# Fitting a nanobody to N-acetylglutamate synthase

How do you cover a surface where acidic and basic side chains sit right beside greasy ones? Burying nonpolar surface generally pays, but stripping water from a charge is costly unless it finds a partner. That is the problem posed by this site on N-acetylglutamate synthase from Posidoniimonas polymericola, which spans helices, strands and loops. All structures and outcomes here are computed predictions, not measurements.

Target: MRETGPVTANRGGPTGDPDGDLPGNKNPTAGKPSTPFSAMLTFHVNEPAHLDAFIALNEAWITEYFELEEGDRRLAADPGAIARSGGVVISAIEDGEVVGVGAVVPLEDGVCDFIRFAVDPSRRSQGIGRQIINLAIEHARAMGGKQLTLYTNTKLEAAQSLYKSLGFVVTHRGPHHEYRRPDLVMSLDL

Starting nanobody: QVQLQESGGGLVQPGGSLRLSCAASGRIFRRSDMSWFRQAPGKEREFVAVADGLFGKTFYADSVQGRFTVSRDDAKNTVYLQMNSLKPEDTAVYYCAISRSFDRFSAFYYWGQGTQVTVSS

Backbone model:
């Protein structure tokens, strides 16, 4: 079963209309040098072509700080299952490359999980992560979610600061055990 | 709080079969993974099988593929492991585990107490 019709930011962009300098839509300012198009971020939902990058971006930071676990391998073997189960995979594209990703999975009782959030390290501090999380919040609400939760680790300080700035609060500290890497649960009421 | 109770372990001859079960009490999400792990003496705990809550699929370690079958009954919050064609190398304490979802920290498990499986002639 294949997911189709992903939402793309191409239709609306993150902040509204493009400058109007689309190819073929020229004002007659002949003789002036054209300003080159700046690369633009576009956002996509459940785009199968972005799933390899979705896995790769997440595995990069996991292996930097932790080790891959069986759940990571199961997801890598079938990343399209998120969309098939009613979830969304969000991807941010810049210069033809996937530079940020995140996913929302609906559970039961109005709970949605925000998972597999990663931004290309060379593109951090450019607001990509905030935009991905804001889209995740919108999708969680559209799924009928009452709460959006995430698991994180206190070692990931920049991510925690971002979550707090968006209204997430700590709701639980998980016990340490041999094969776990999270030590923090944060939640946002929707 | 989730509590897990395994049962069905014991002594069996090579080639024999056992069926393990693990009942969970407390609240769990239906999209939680219900997994089996095992730990042989002197070895690290290793993955055996999972009945995946998010994707609706089952996955197995290579060493048990084709011999073990995991299943779940969500109405009873119970996971089962049917073990066939048992070998001495399957001897271990078997643990059930429940995790919440597929995130990068899916190591947030609730663990059972374990049940001993011994395969010897």

Numbering runs sequentially along each chain, not by an antibody scheme. Residues belong to the nanobody unless labelled as the target's. Each mutant is built on, and compared with, the best design so far: the incumbent.

## 1. F102R

F102R, in CDR3, is predicted to impair binding, so the starting sequence stays. Neither version can be placed reliably on the target, so contacts cannot explain the difference.

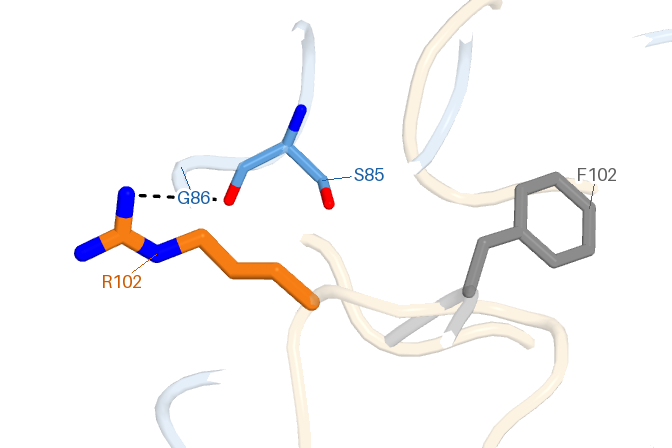
F102R near target Ser85 and Gly86, with the old binder overlaid on the new pose; close-ups show the old side chain gray, the new one orange and target residues blue. In every panel, a dashed line is a polar contact in that particular model; the text goes by what most predictions agree on, which may be fewer bonds.

## 2. D103N

Predicted affinity is higher with D103N, which becomes the incumbent. The nanobody now has a well-defined pose, with Asn103 of CDR3 resting against target Glu3. Asparagine keeps roughly the shape of aspartate without its charge, so it may avoid repulsion from that glutamate or simply cost less to bury.

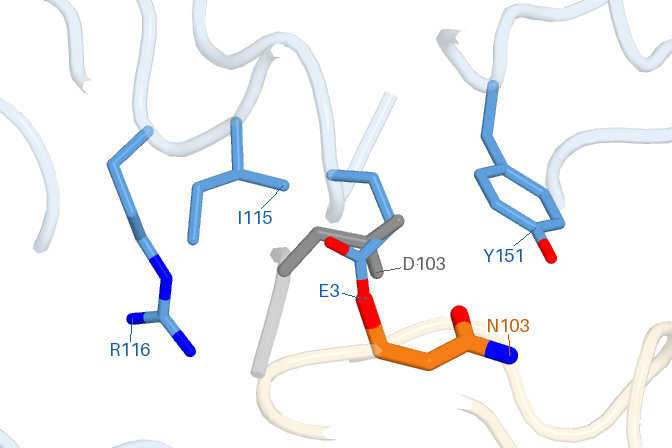
D103N with target Glu3, Ile115, Arg116 and Tyr151.

## 3. D33S

D33S is expected to hurt badly and is dropped. Asp33 in CDR1 forms a salt bridge with Arg74 on a target helix, and with serine the pose becomes uncertain. A short, neutral hydroxyl probably cannot replace that charge pairing.

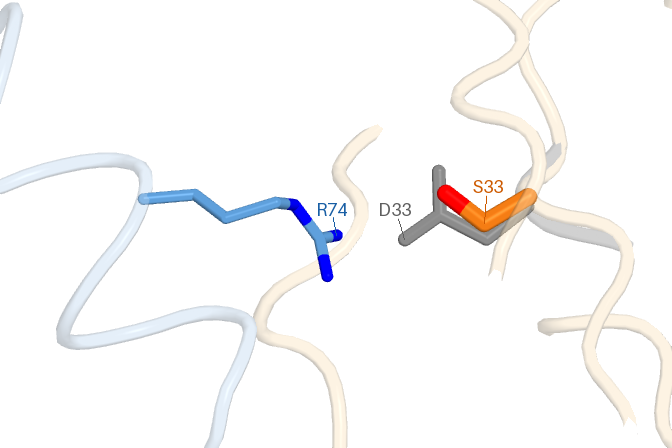
D33S overlaid on the earlier pose, beside target Arg74.

## 4. F108R

With F108R, predicted affinity is far lower. Phe108 in CDR3 lies against target Tyr151 and Pro182, whereas the mutant has no dependable placement. Those two rings likely suit a flat, nonpolar neighbour much better than a charged one, and Phe108 stays.

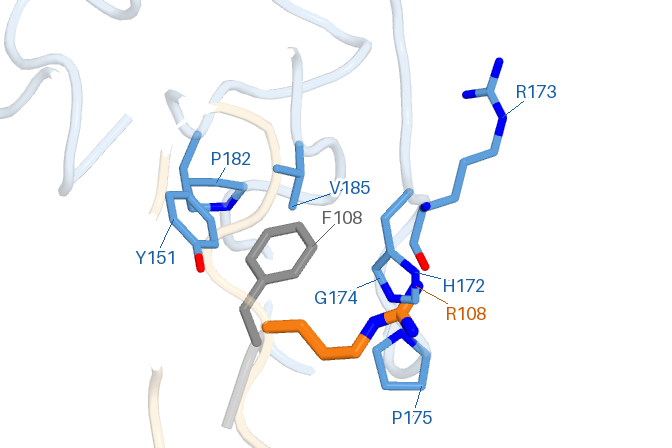
F108R overlaid on the earlier pose, near target Tyr151, His172, Pro182 and Val185.

## 5. F55H/F102Y

F55H/F102Y is predicted to impair binding severely and is discarded. In the incumbent, Phe55 of CDR2 touches target Ala81. Phe102 sits among target Leu75, Ile82 and Ile115 and makes a backbone hydrogen bond to target Arg116. Both mutations add polarity at nonpolar contacts, which could explain why no clear pose survives, but their effects cannot be separated.

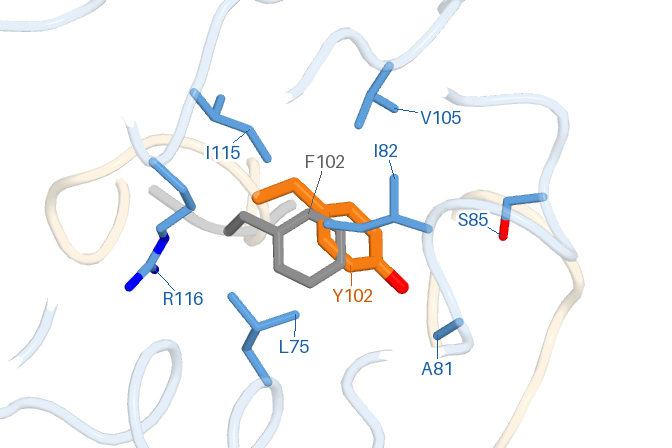
F102Y with target Leu75, Ile82, Ile115 and Arg116.

## 6. R31F/F59Q

R31F/F59Q is expected to reduce affinity sharply, so the incumbent holds. Arg31 in CDR1 hydrogen-bonds to the target backbone at Ser85 and Pro106 and leans on target Leu107, while Phe59 in CDR2 lies against target Arg74. Phenylalanine at 31 cannot donate those bonds, and glutamine at 59 removes an aromatic face. Either loss might account for the mutant's uncertain placement.

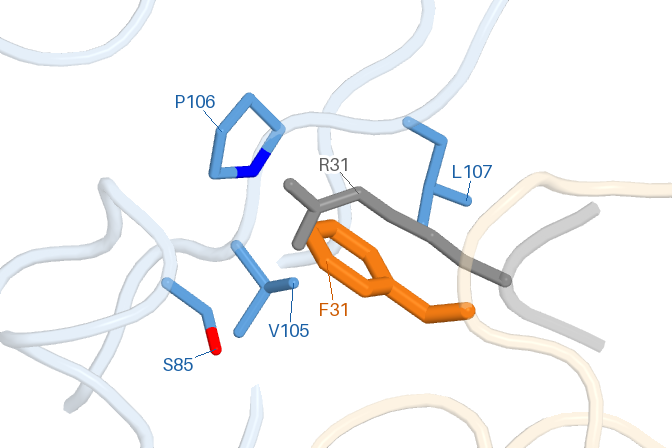
R31F with target Ser85, Val105, Pro106 and Leu107.

## 7. F29S/S101M

Predicted affinity is lower for F29S/S101M, and neither mutation is kept. Phe29 in CDR1 covers target strand residues Leu107, Glu108 and Val111, while Ser101 in CDR3 has no consistent partner. The mutant lacks a trustworthy pose. Losing the ring is a plausible cause, though the bulkier methionine may also contribute.

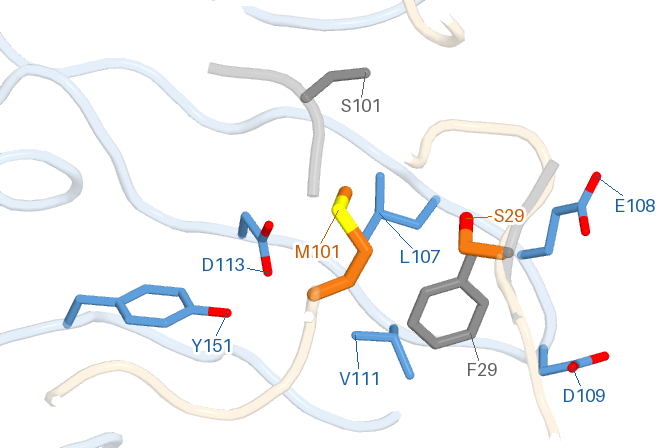
F29S/S101M overlaid on the earlier pose, near target Leu107, Glu108, Val111, Asp113 and Tyr151.

## 8. R104Y/F108K

R104Y/F108K is expected to hurt greatly and is rejected. Arg104 in CDR3 contacts target Glu3, Trp61, Ile62 and Arg116, with backbone hydrogen bonds to target Glu3 and Arg181. The mutant cannot be placed with confidence. Lysine at 108 again swaps the ring facing target Tyr151 and Pro182 for a cation, which may be explanation enough, so we learn little about Tyr104.

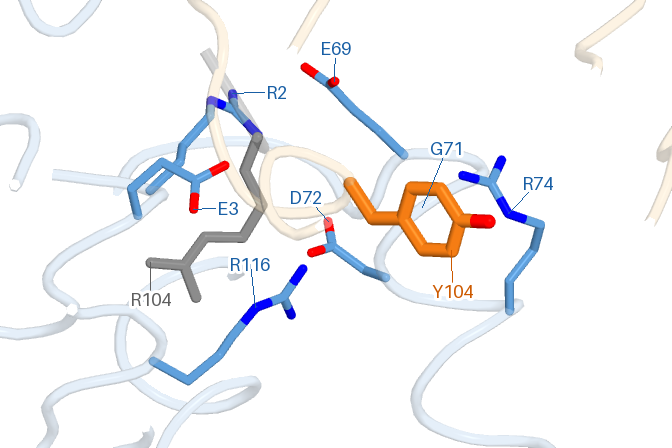
R104Y overlaid on the earlier pose, near target Glu3, Glu69, Asp72, Arg74 and Arg116.

## 9. R27G/R31N

Predicted affinity is much lower with R27G/R31N, so both CDR1 arginines remain. Glycine removes the salt bridge from Arg27 to target Asp109, and asparagine may be too short to reach the target backbone at Ser85 and Pro106. No reliable pose emerges, and neither mutation can be blamed alone.

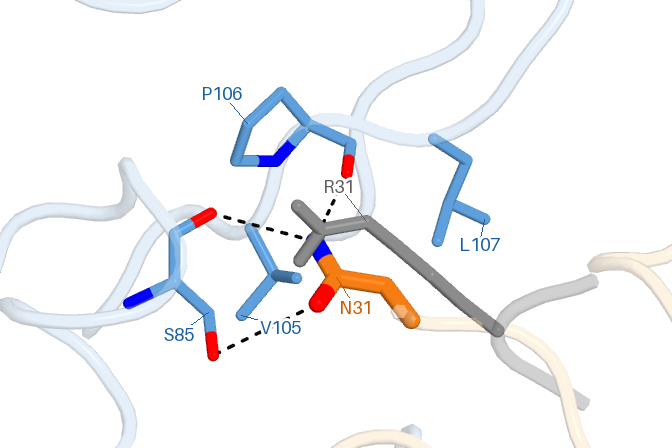
R31N with target Ser85, Val105, Pro106 and Leu107.

## 10. F55I/R104G

F55I/R104G is predicted to improve binding, and both mutations join D103N in the incumbent. Where Phe55 touches target Ala81, Ile55 meets target Arg74. Gly104 keeps the backbone hydrogen bond to target Arg181 but gives up arginine's other contacts.

The pose shifts too. Arg31 gains packing against target Ser85, Leu54 moves from target Ser85 to Ala81, and Trp111 reaches target Glu178. Meanwhile Arg30 loses its backbone hydrogen bond to target Glu108, and Phe47 leaves target Glu70. Smaller side chains and a more flexible CDR3 may let the nanobody settle differently, but the credit belongs to the pair.

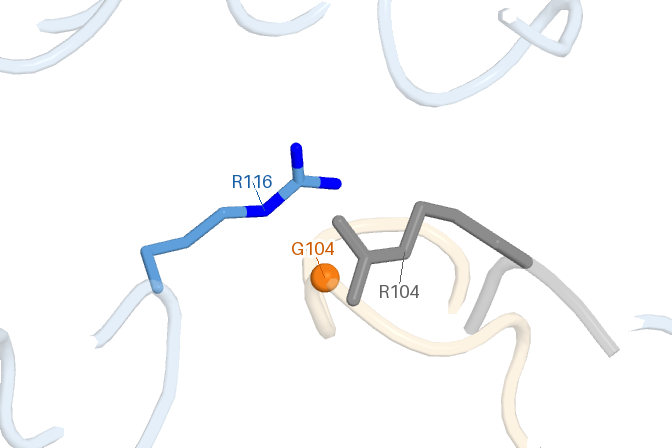
R104G near target Arg116, with the old binder overlaid on the new pose.

## 11. F102I

F102I leaves predicted affinity about the same, so Phe102 stays. In the shifted pose, either side chain contacts target Val105, Leu107 and Ile115. Isoleucine adds target Asp113, but the backbone hydrogen bond to target Arg116 disappears, as does the bond from Arg100 to target Tyr151. This patch seems to need nonpolar bulk more than an aromatic ring specifically.

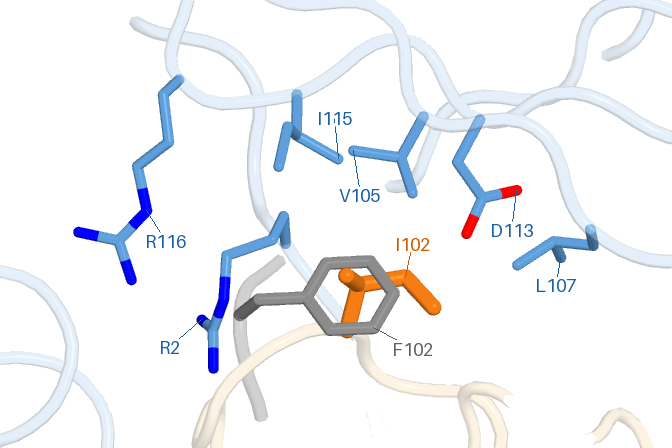
F102I with target Val105, Leu107, Asp113, Ile115 and Arg116.

## 12. V50W/S106Y

V50W/S106Y is expected to reduce affinity drastically and is dropped. Val50 in CDR2 only grazes target Arg74, as Ser106 in CDR3 does target Pro182. With two large aromatics installed, the pose is no longer well defined. Crowding at either position is plausible, since a light contact need not mean spare room.

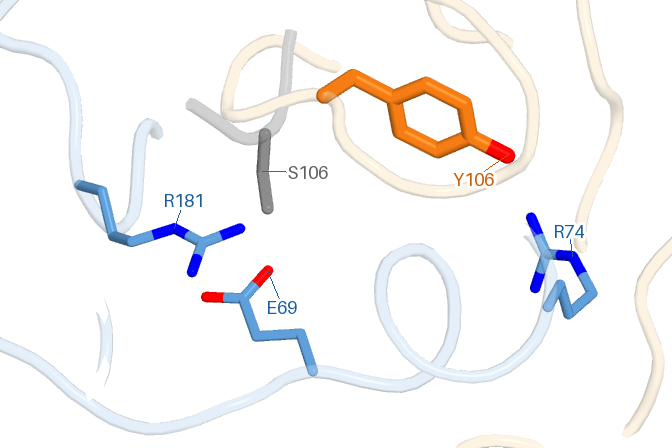
S106Y overlaid on the earlier pose, near target Glu69, Arg74 and Arg181.

## 13. F108L

F108L is predicted to impair binding, leaving the incumbent in place. Phe108 now rests on target Tyr151 and Val185, whereas leucine contacts target His176 instead. Together with the arginine and lysine mutants, this suggests that the position needs the ring's size and shape as well as its hydrophobicity.

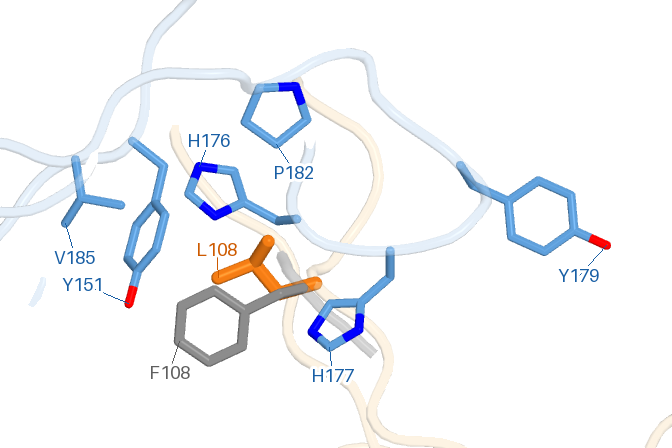
F108L with target Tyr151, His176, Tyr179 and Val185.

## 14. R31K

R31K is expected to enhance affinity greatly and is carried forward. In the incumbent, Arg31 touches target Ser85 and Leu107 but hydrogen-bonds only to the backbone of the serine. Lysine keeps all this, restores the bond to the backbone of target Pro106 and adds contact with target Val105. Next door, Arg30 trades its salt bridge with target Glu108 for a backbone hydrogen bond.

A compact ammonium group on a long chain may fit between these carbonyls better than a broad guanidinium. That reading also fits the earlier substitutions, since phenylalanine lacks the donor and asparagine the reach.

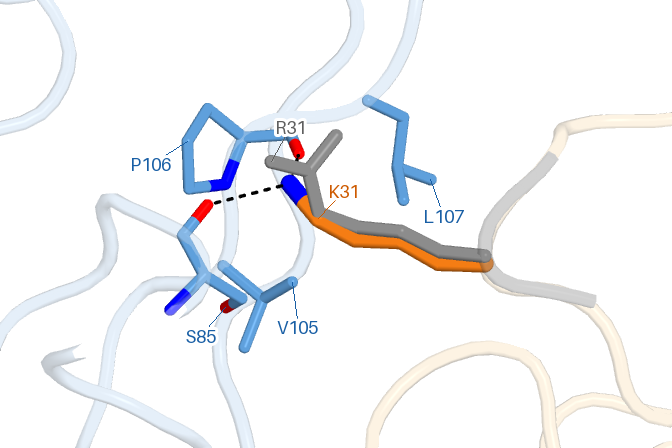
R31K with target Ser85, Val105, Pro106 and Leu107.

## 15. Y109P

Predicted binding is essentially unchanged by Y109P, which is not adopted. Tyr109 in CDR3 lies against target Tyr179 and makes a backbone hydrogen bond to it. Proline retains only the packing, so that bond is apparently dispensable, or its loss is offset by a stiffer loop.

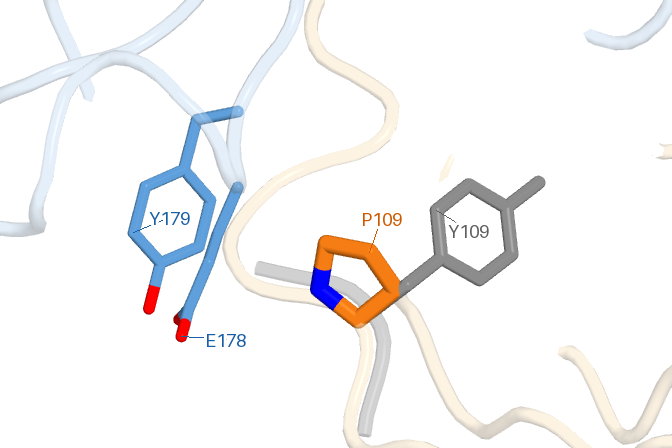
Y109P with target Glu178 and Tyr179.

## 16. F29Y

F29Y is expected neither to help nor to hurt appreciably, and Phe29 stays. Tyrosine still covers target Leu107 and Glu108 but loses target Val111, while Tyr109 loses its packing against target Tyr179. Either ring seems adequate here, consistent with the poorer prediction for the pair containing F29S.

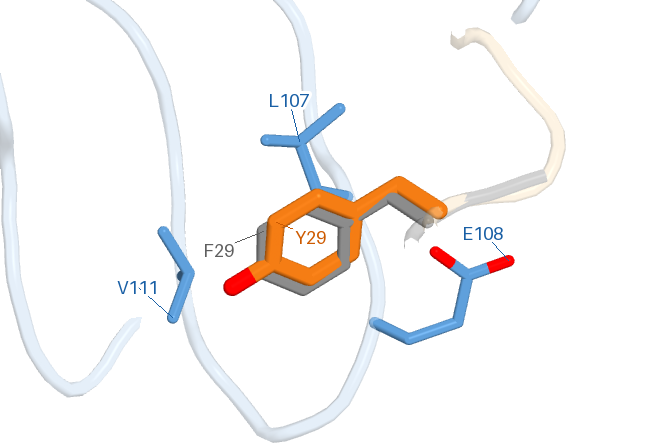
F29Y with target Leu107, Glu108 and Val111.

## 17. S32D

With S32D, predicted affinity is about level, so the incumbent stands. The pose shifts, but neither serine nor aspartate at this CDR1 position holds a persistent target contact, which may be why the added charge is tolerated.

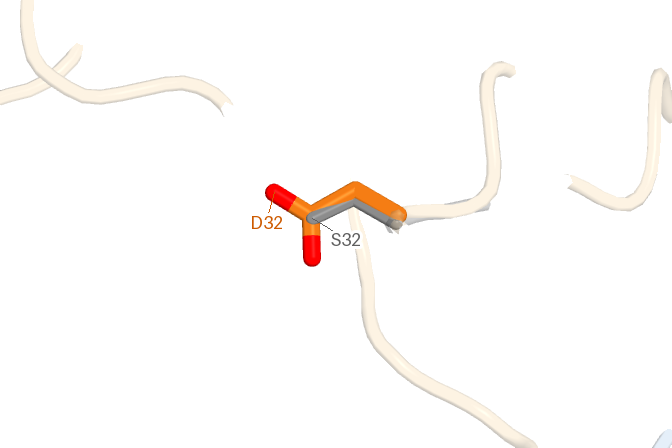
S32D, with no target residue close enough to draw.

## The resulting design

The best design carries R31K/F55I/D103N/R104G. Its predicted affinity is far higher than that of the start, and its interface is modelled with confidence.

Final nanobody: QVQLQESGGGLVQPGGSLRLSCAASGRIFRKSDMSWFRQAPGKEREFVAVADGLIGKTFYADSVQGRFTVSRDDAKNTVYLQMNSLKPEDTAVYYCAISRSFNGFSAFYYWGQGTQVTVSS

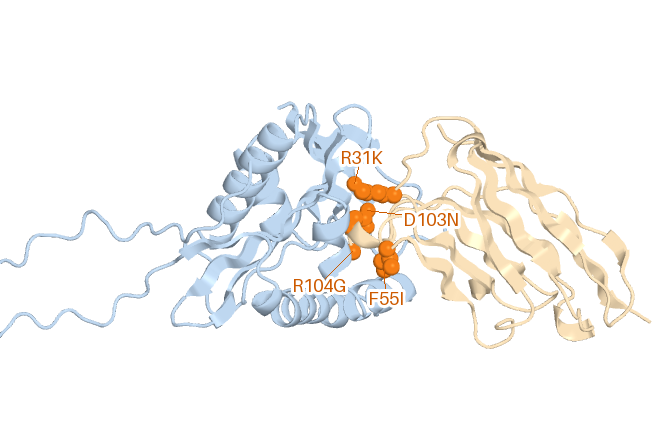
The final complex, with the target pale blue, the nanobody pale orange and side chains that differ from the start as orange spheres.

## What this target wants

In CDR1, the predictions favor lysine at 31, donating hydrogen bonds to the target backbone at Ser85 and Pro106, and aspartate at 33, paired with target Arg74. An aromatic at 29 over target Leu107 and an arginine at 27 facing target Asp109 also look useful, though each is removed only in a double mutant. CDR2 surrounds target Arg74 with a second salt bridge, from Asp52, and nonpolar contacts from Val50, Ile55 and Phe59.

In CDR3, they favor a hydrophobe at 102 against target Val105 and Ile115, neutral asparagine at 103, and phenylalanine at 108 against target Tyr151 and Val185. Glycine at 104 is favored in combination with Ile55. The final model also has Arg100 pairing with target Asp113 and Phe105 nestled among target Trp61, Tyr151 and Pro182, although no mutant tests either.

The predictions argue against a positive charge at 102 or 108, an acid at 103, losing the acid at 33, and putting large aromatics at 50 and 106 together. Positions 32 and 109 appear more forgiving, on the evidence of one substitution each.